A glutamate on a helix near the target's C-terminal end is the most distinctive feature of this site, because several arms of the binder converge on it. The target is a domain of the molybdopterin-guanine dinucleotide biosynthesis protein MobB from Lentilactobacillus farraginis, and the binder is a nanobody. All structures and outcomes here are computed, not measured in a laboratory.

Target sequence: MVVTLQVIGYKNSGKTTVITAFIRELTRRHISVSVIKHSSHEIELDVAGTDTAQFTAAGAASTVLKTASTLYYQQPTTVQLTAADIMTGLPQKSAVVLIEGFKTDPFPKLALLKKPTDRQRLARYQPIVETASLFSPELLFQNESFGVSTITQWFIHEFLPKELTHDRFSHPF

Starting nanobody sequence: DVQLVESGGGLVQPGGSLRLSCAASESIESFNSLAWYRQGPGEQRELVAVIRSRRKNSYADSVKGRFTISRDNAKNMVYLLMSNLRPEDTAVYYCNRISPNPWGQGTQVTVSS

The two are predicted to dock like this:
Amino acid sequence: MVVTLQVIGYKNSGKTTVITAFIRELTRRHISVSVIKHSSHEIELDVAGTDTAQFTAAGAASTVLKTASTLYYQQPTTVQLTAADIMTGLPQKSAVVLIEGFKTDPFPKLALLKKPTDRQRLARYQPIVETASLFSPELLFQNESFGVSTITQWFIHEFLPKELTHDRFSHPF
Amino acid sequence: DVQLVESGGGLVQPGGSLRLSCAASESIESFNSLAWYRQGPGEQRELVAVIRSRRKNSYADSVKGRFTISRDNAKNMVYLLMSNLRPEDTAVYYCNRISPNPWGQGTQVTVSS
């Protein structure tokens, strides 16, 4: 199965900071990684008036823009998609998938605490396999991780399966 | 992917004890972390206990002091010793690693007076 971790937490709990740290460490180890992020706010990735924005406005089911260095995919959707649905559609199959949010998906979760109420509010989004905090060590139990470095050590040495880390010199093709 | 087979569940009275067992198809020495999960009727599967390679074992608050996770690498076995069982511990219990891996069938624990 694909190694998959959800990072959940409320606003400003440090989800992006933690995911970025995981990406850096995976990349240093030559382990390929893809990221899926949920945003509850509309984000304007395609500027009005561009050719691809015009194609979308005219009703194209999807658009693909190939530049010299990058391939951009855009698919308008009104259907609620799970992180699992989105993973199936990824154009490149990475060894690791990191998910920011998607709290109701069934993948293993790292819960980031910032406020005293966060633990109880997040507890319904199972399975939580680690609880941690970047900012609020007083909210943590004795065996829980505080700070980006400790959380990253948990990810690499406790979460990742050893068969992935034993082959650290493999190259993605 | 590693196959995991749970056993040792059953019907027990409140205050009783059970020891669950989990057999792995491969050497568990290569696993960084192993865990027990449970799923009650209509509930999501939740982490109950995790045995860690680098830190002390961790337990859900609802089971601290009552449950003990352990492993026997030579036998490729993971155990959950459950004591002072309560009706709310009634669930199907699963063992697995904490990264994605296929689930076993689980073992039913029923605590009823």

Residues are numbered sequentially along each chain, not by an antibody scheme. The glutamate is Glu158 of the target. In the starting model, the binder's Arg52 and Arg55, in the second CDR loop, form salt bridges with it and with target Glu130. Asn32 and Ser33, in the first CDR loop, lie against the same helix. In the third, Arg97 pairs with target Glu163, while Ile98 rests on target Val129, Trp154 and Phe159. Framework residues Tyr37, Gln44, Glu46 and Leu47 cover target residues 126 to 129. The starting design is the first parent sequence.

## Trial 1: positions 32 and 55

The replacements are aspartate in place of Asn32 (first CDR loop) and leucine in place of Arg55 (second). The pair is expected to be a much weaker binder, so the parent sequence stands. In the parent, the Asn32 side chain hydrogen-bonds to the backbone of target His157 and Leu160, and Arg55 reaches Glu130, Glu158, Asn143 and Ser145. The variant has no reliable modelled placement. One plausible factor is that Asp32 brings negative charge close to Glu158, but the two effects cannot be separated.

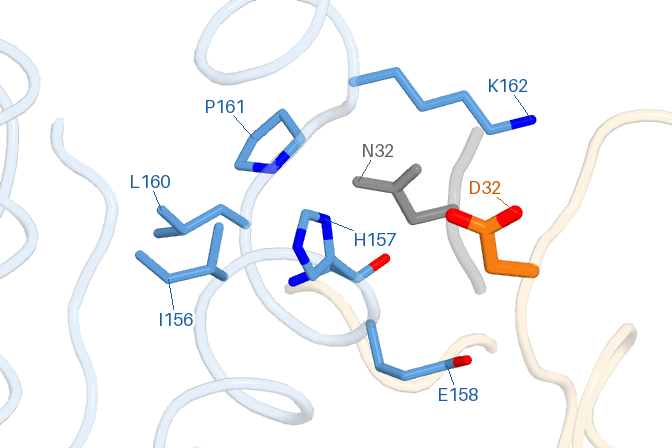
Aspartate in place of Asn32, near target His157, Glu158, Leu160 and Lys162, with the old side chain gray, the new one orange and the target's residues blue. Here and below, any dashes link polar atoms that lie close in one sampled model; some don't hold up in repeat predictions, and the text doesn't count them.

## Trial 2: positions 33, 53 and 54

Here tyrosine replaces Ser33, arginine replaces Ser53 and leucine replaces Arg54. This variant ranks far worse and is not carried forward. Ser33 hydrogen-bonds through its side chain to the backbone of target Glu158, Ser53 only grazes His157 and Glu158, and Arg54 hydrogen-bonds to His157. None of the new side chains is placed with confidence. Tyrosine is much larger than serine and may be too bulky beside the helix, though the trial does not single it out.

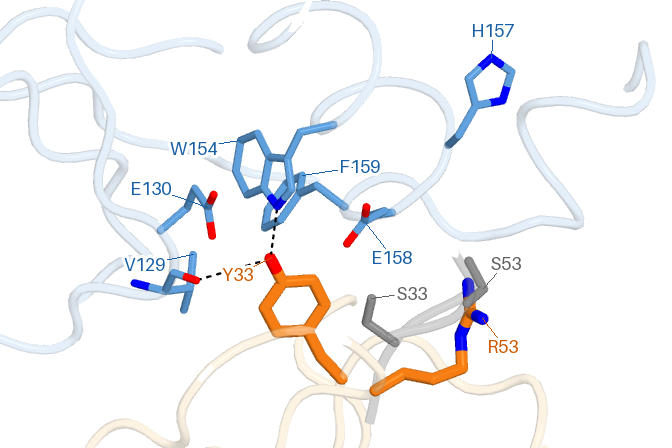
Tyrosine in place of Ser33 and arginine in place of Ser53, near target His157, Glu158 and Phe159.

## Trial 3: positions 33, 98 and 99

Methionine goes in place of Ser33, glutamine in place of Ile98 and alanine in place of Ser99, the last two in the third CDR loop. Predicted binding is greatly reduced, and the parent sequence is retained. Ile98 lies on target Val129, Trp154 and Phe159, and Ser99 also touches Phe159. The model finds no dependable position for the replacements. Polar glutamine is probably a poor match for that greasy surface, but the other two changes may contribute.

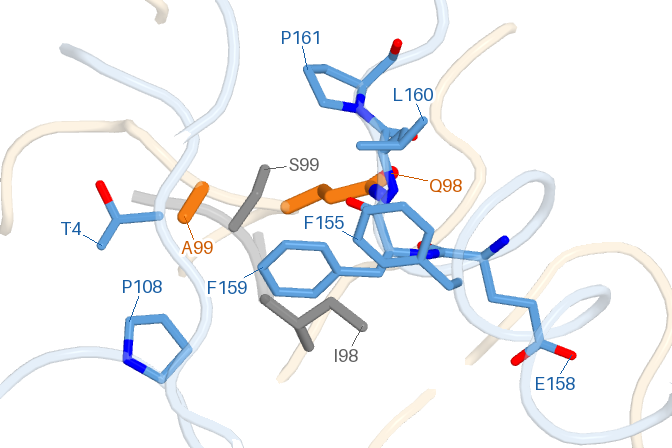
Glutamine in place of Ile98 and alanine in place of Ser99, laid onto the earlier design's pose, near target Phe159, Leu160 and Pro161.

## Trial 4: positions 97 and 98

Isoleucine in place of Arg97 is combined with methionine in place of Ile98, both in the third CDR loop. The combination is computed to be strongly unfavorable; the parent sequence remains. Arg97 forms a salt bridge with target Glu163, which isoleucine cannot make, and that lost charge pairing is a reasonable suspect. Methionine stays hydrophobic, but its own effect is hidden, since the variant's pose is unreliable.

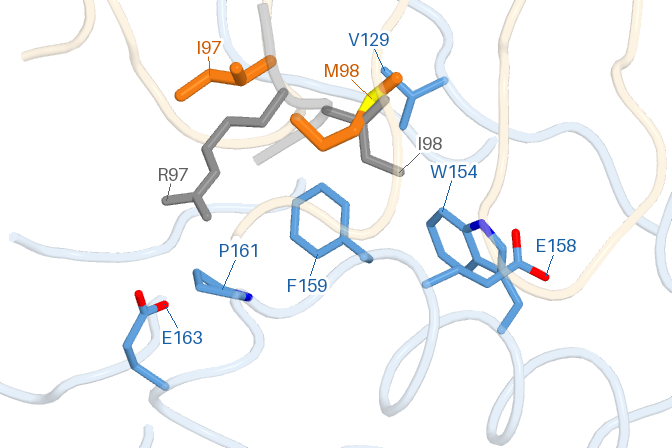
Methionine in place of Ile98 and isoleucine in place of Arg97, near target Val129, Trp154, Phe159 and Glu163.

## Trial 5: positions 30, 33 and 55

Three replacements are made: asparagine for Ser30, asparagine for Ser33 and tyrosine for Arg55. Predicted binding is essentially unchanged, and the parent sequence is kept. Asn30 grazes target Lys162 as Ser30 does, and Asn33 preserves the side-chain hydrogen bond to the Glu158 backbone. Tyr55 gives up the salt bridges to Glu130 and Glu158 but rests against Glu158. Elsewhere, Asn32 gains a hydrogen bond to the Glu158 backbone, while Glu29 and Arg54 lose theirs to Lys162 and His157. Gains and losses may roughly cancel.

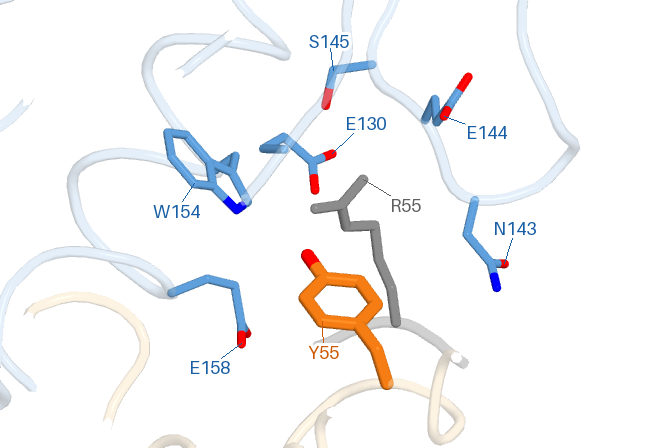
Tyrosine in place of Arg55, near target Glu130, Asn143, Ser145 and Glu158.

## Trial 6: positions 34 and 56

Isoleucine in place of Leu34 (first CDR loop) is paired with proline in place of Lys56 (second). The pair is expected to be a stronger binder and becomes the new parent sequence. Position 34 has no steady target contact before or after. Lys56 merely brushes target Asn143, whereas Pro56 sits firmly against it, and the Ser99 side chain gains a hydrogen bond to the Phe159 backbone. The added contact at Asn143 may help, but the gain belongs to the pair.

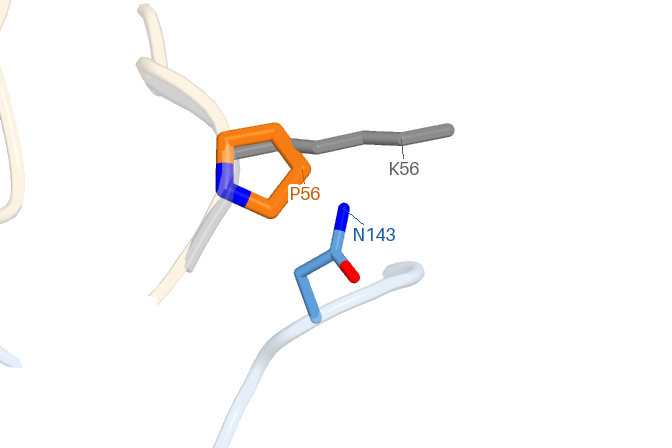
Proline in place of Lys56, near target Asn143.

## Trial 7: positions 52 and 55

Proline in place of Arg52 and tyrosine in place of Arg55 both fall in the second CDR loop. This variant ranks far worse, leaving the parent sequence in place. Arg52 has a salt bridge with target Glu130, and Arg55 has salt bridges with Glu130 and Glu158. Neither new side chain is confidently positioned. Together the replacements remove two positive charges facing two acidic residues, a likely cause. Tyr55 appears in Trial 5 without such a loss, which casts more suspicion on Pro52 without proving it.

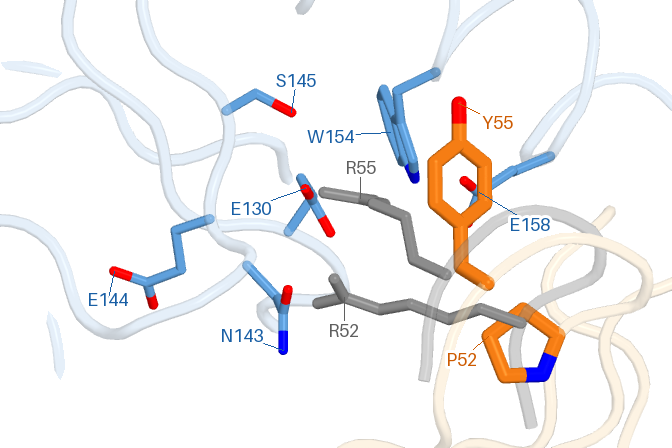
Tyrosine in place of Arg55 and proline in place of Arg52, laid onto the earlier design's pose, near target Glu130, Asn143 and Glu158.

## Trial 8: positions 32 and 56

Tyrosine in place of Asn32 is tested with serine in place of Pro56. The variant is computed to be unfavorable, and the parent sequence stays. Tyr32 still covers target His157, Glu158, Leu160 and Lys162 and gains a hydrogen bond to Thr165, but it loses Asn32's hydrogen bonds to the backbone of His157 and Leu160. Ser56 barely reaches Asn143, and the hydrogen bonds of Ser33 and Arg54 disappear. The larger tyrosine perhaps cannot stand in for compact asparagine, though Ser56 may share the cost.

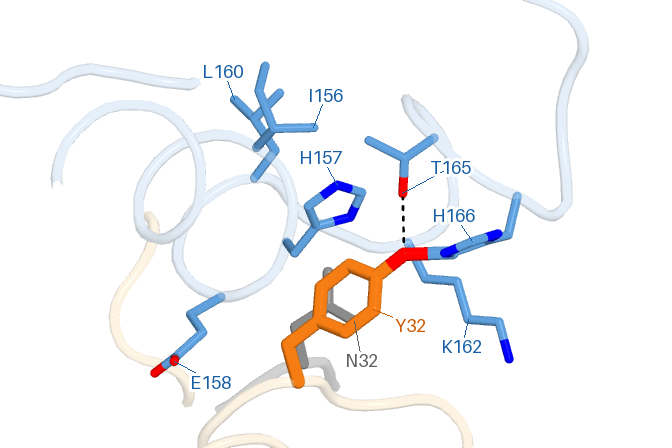
Tyrosine in place of Asn32, near target His157, Glu158, Leu160, Lys162 and Thr165.

## Trial 9: positions 98, 99 and 100

In the third CDR loop, leucine replaces Ile98, threonine replaces Ser99 and glycine replaces Pro100. Predicted binding is improved, and this variant is the new parent sequence. Leu98 keeps Val129 and Phe159 of the target but not Trp154. Thr99 trades a hydrogen bond to the Phe159 backbone for contact with both Phe159 and Pro161. Gly100 drops Pro100's contacts with Met1, Val3, Thr4 and Pro108, and Asp1 loses its hydrogen bond to Met1. With so much contact given up, the modelled interface does not clearly explain the gain.

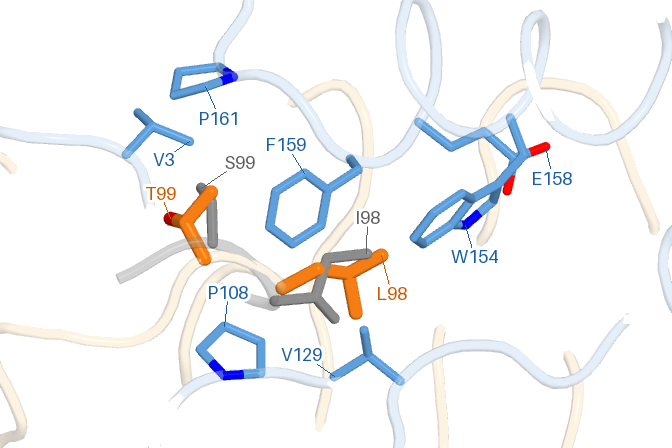
Leucine in place of Ile98 and threonine in place of Ser99, near target Val129, Trp154, Phe159 and Pro161.

## Trial 10: positions 32 and 98

Leucine in place of Asn32 accompanies serine in place of Leu98. The pair is expected to be a much weaker binder and is set aside. Leucine cannot form Asn32's side-chain hydrogen bonds to the His157 and Leu160 backbone, and small, polar serine offers little to target Val129 and Phe159. The pose is uncertain, so the blame cannot be divided.

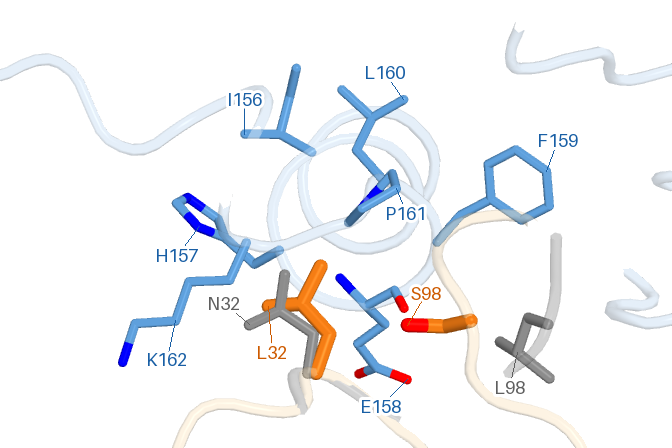
Leucine in place of Asn32 and serine in place of Leu98, laid onto the earlier design's pose, near target His157, Glu158, Phe159 and Leu160.

## Trial 11: positions 97 and 98

Asparagine in place of Arg97 is joined by valine in place of Leu98. It ranks far worse, and the parent sequence is unchanged. Arg97 touches target Pro161 and pairs with Glu163; uncharged asparagine cannot keep that salt bridge, which may be the main loss. Valine is still hydrophobic but smaller than leucine, and its share is unknown without a trustworthy pose.

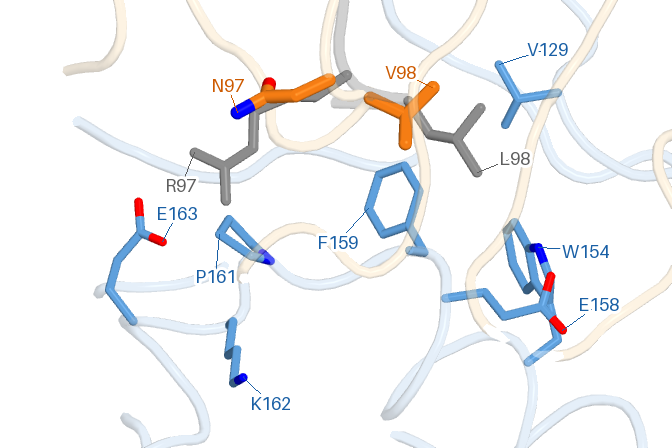
Valine in place of Leu98 and asparagine in place of Arg97, laid onto the earlier design's pose, near target Val129, Phe159, Pro161 and Glu163.

## Trial 12: positions 33 and 55

Leucine takes the place of Ser33, and proline that of Arg55. Predicted binding is sharply reduced, so neither is retained. Ser33 hydrogen-bonds to the Glu158 backbone, while Arg55 holds Glu130, Glu158, Asn143 and Ser145. No clear arrangement emerges for the variant. Leucine's greater size next to the helix is one possible problem; losing Arg55's contacts is another.

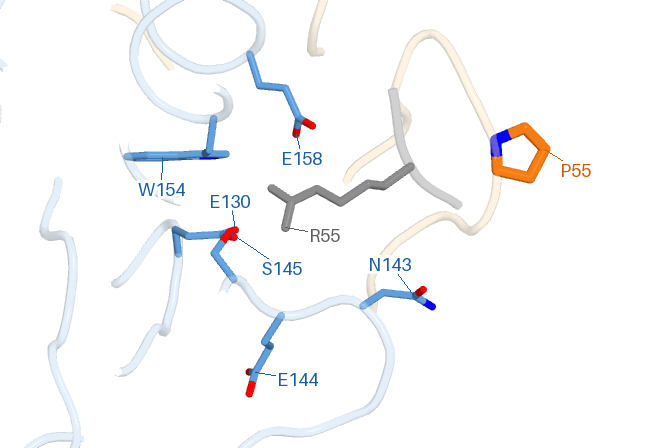
Proline in place of Arg55, laid onto the earlier design's pose, near target Glu130, Asn143, Ser145 and Glu158.

## Trial 13: positions 33 and 57

Alanine in place of Ser33 comes with threonine in place of Asn57, in the second CDR loop. The pair is computed to be favorable and becomes the parent sequence. Ala33 loses the hydrogen bond to the Glu158 backbone and only skims that residue, while position 57 has no steady target contact either way. The contacts therefore do not explain the improvement, nor show which replacement matters.

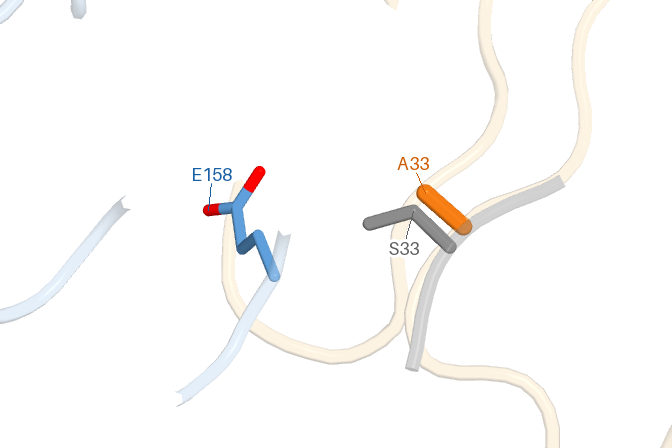
Alanine in place of Ser33, near target Glu158.

## Trial 14: positions 54 and 97

Threonine in place of Arg54 is combined with leucine in place of Arg97. The variant ranks far worse and the parent sequence holds. Arg54 lies against target His157, and Arg97 contacts Pro161 and pairs with Glu163. Leucine carries no charge to answer Glu163, a probable contributor, but Thr54 could also matter, and the model gives neither a firm position.

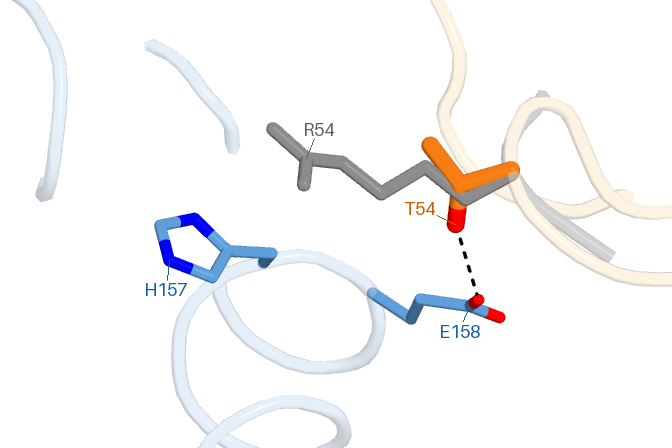
Threonine in place of Arg54, near target His157 and Glu158.

## Trial 15: positions 32 and 97

Glycine in place of Asn32 and tryptophan in place of Arg97 make up this variant. It is expected to be a much weaker binder, and the parent sequence is kept. Gly32 has no side chain to hydrogen-bond with the His157 and Leu160 backbone and just grazes His157 and Glu158. Trp97 finds no steady partner, so the Glu163 salt bridge is gone. Leu98 gains contact with Trp154, evidently too little to compensate in the prediction.

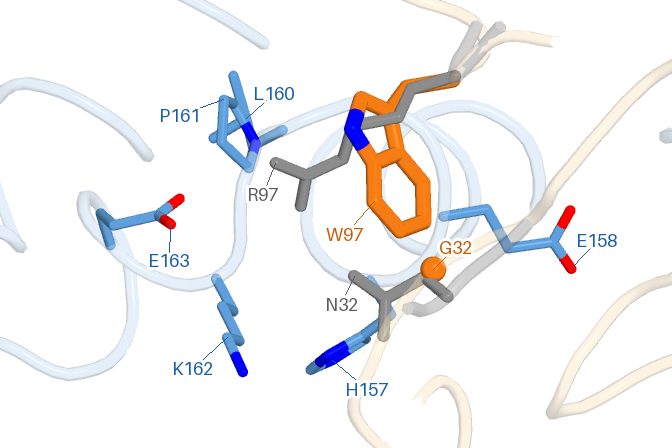
Glycine in place of Asn32 and tryptophan in place of Arg97, near target His157, Glu158, Leu160 and Glu163.

## The best design

The best design is the variant from Trial 13, which also carries the replacements from Trials 6 and 9. It is predicted to be a far stronger binder than the starting design, with a confidently modelled interface.

Final nanobody sequence: DVQLVESGGGLVQPGGSLRLSCAASESIESFNAIAWYRQGPGEQRELVAVIRSRRPTSYADSVKGRFTISRDNAKNMVYLLMSNLRPEDTAVYYCNRLTGNPWGQGTQVTVSS

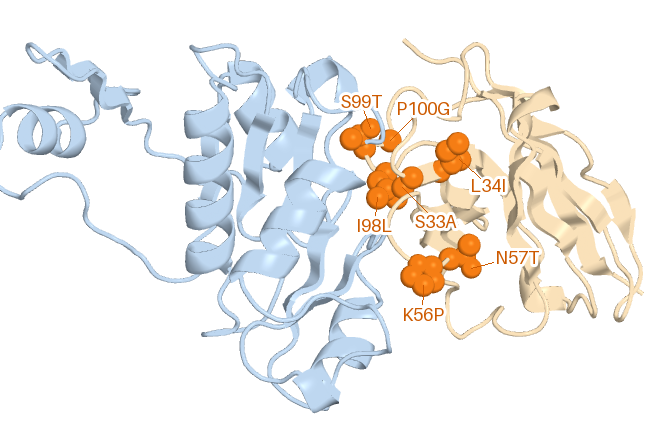
The whole final complex, with the target pale blue, the binder pale orange and the side chains that differ from the start as orange spheres.

## What this target wants from a binder

The predictions favor positive charge facing the target's acidic residues. Arg97, opposite Glu163, is the most consistent case: isoleucine, asparagine, leucine and tryptophan all rank far worse there, though always beside a second change. Arg52 and Arg54 also look worth keeping, on thinner evidence. Arg55 is less clear, since tyrosine is neutral in one combination, while leucine and proline appear only in poor ones.

Position 32 favors asparagine, whose side chain reaches the helix backbone; aspartate, leucine, glycine and tyrosine all appear in weaker predicted variants. Position 33 seems to want a small side chain: alanine is in the best design and asparagine is neutral in company, whereas tyrosine, methionine and leucine occur only in much worse sets.

Position 98 suits isoleucine or leucine against Val129 and Phe159, and polar glutamine or serine is best avoided. Methionine and valine remain unresolved, because Arg97 is lost alongside them. Pro56, Thr99 and Gly100 belong to improved combinations, but their separate effects are unknown. The framework contacts around Gln126 to Val129 are never varied, so keeping them is the cautious choice.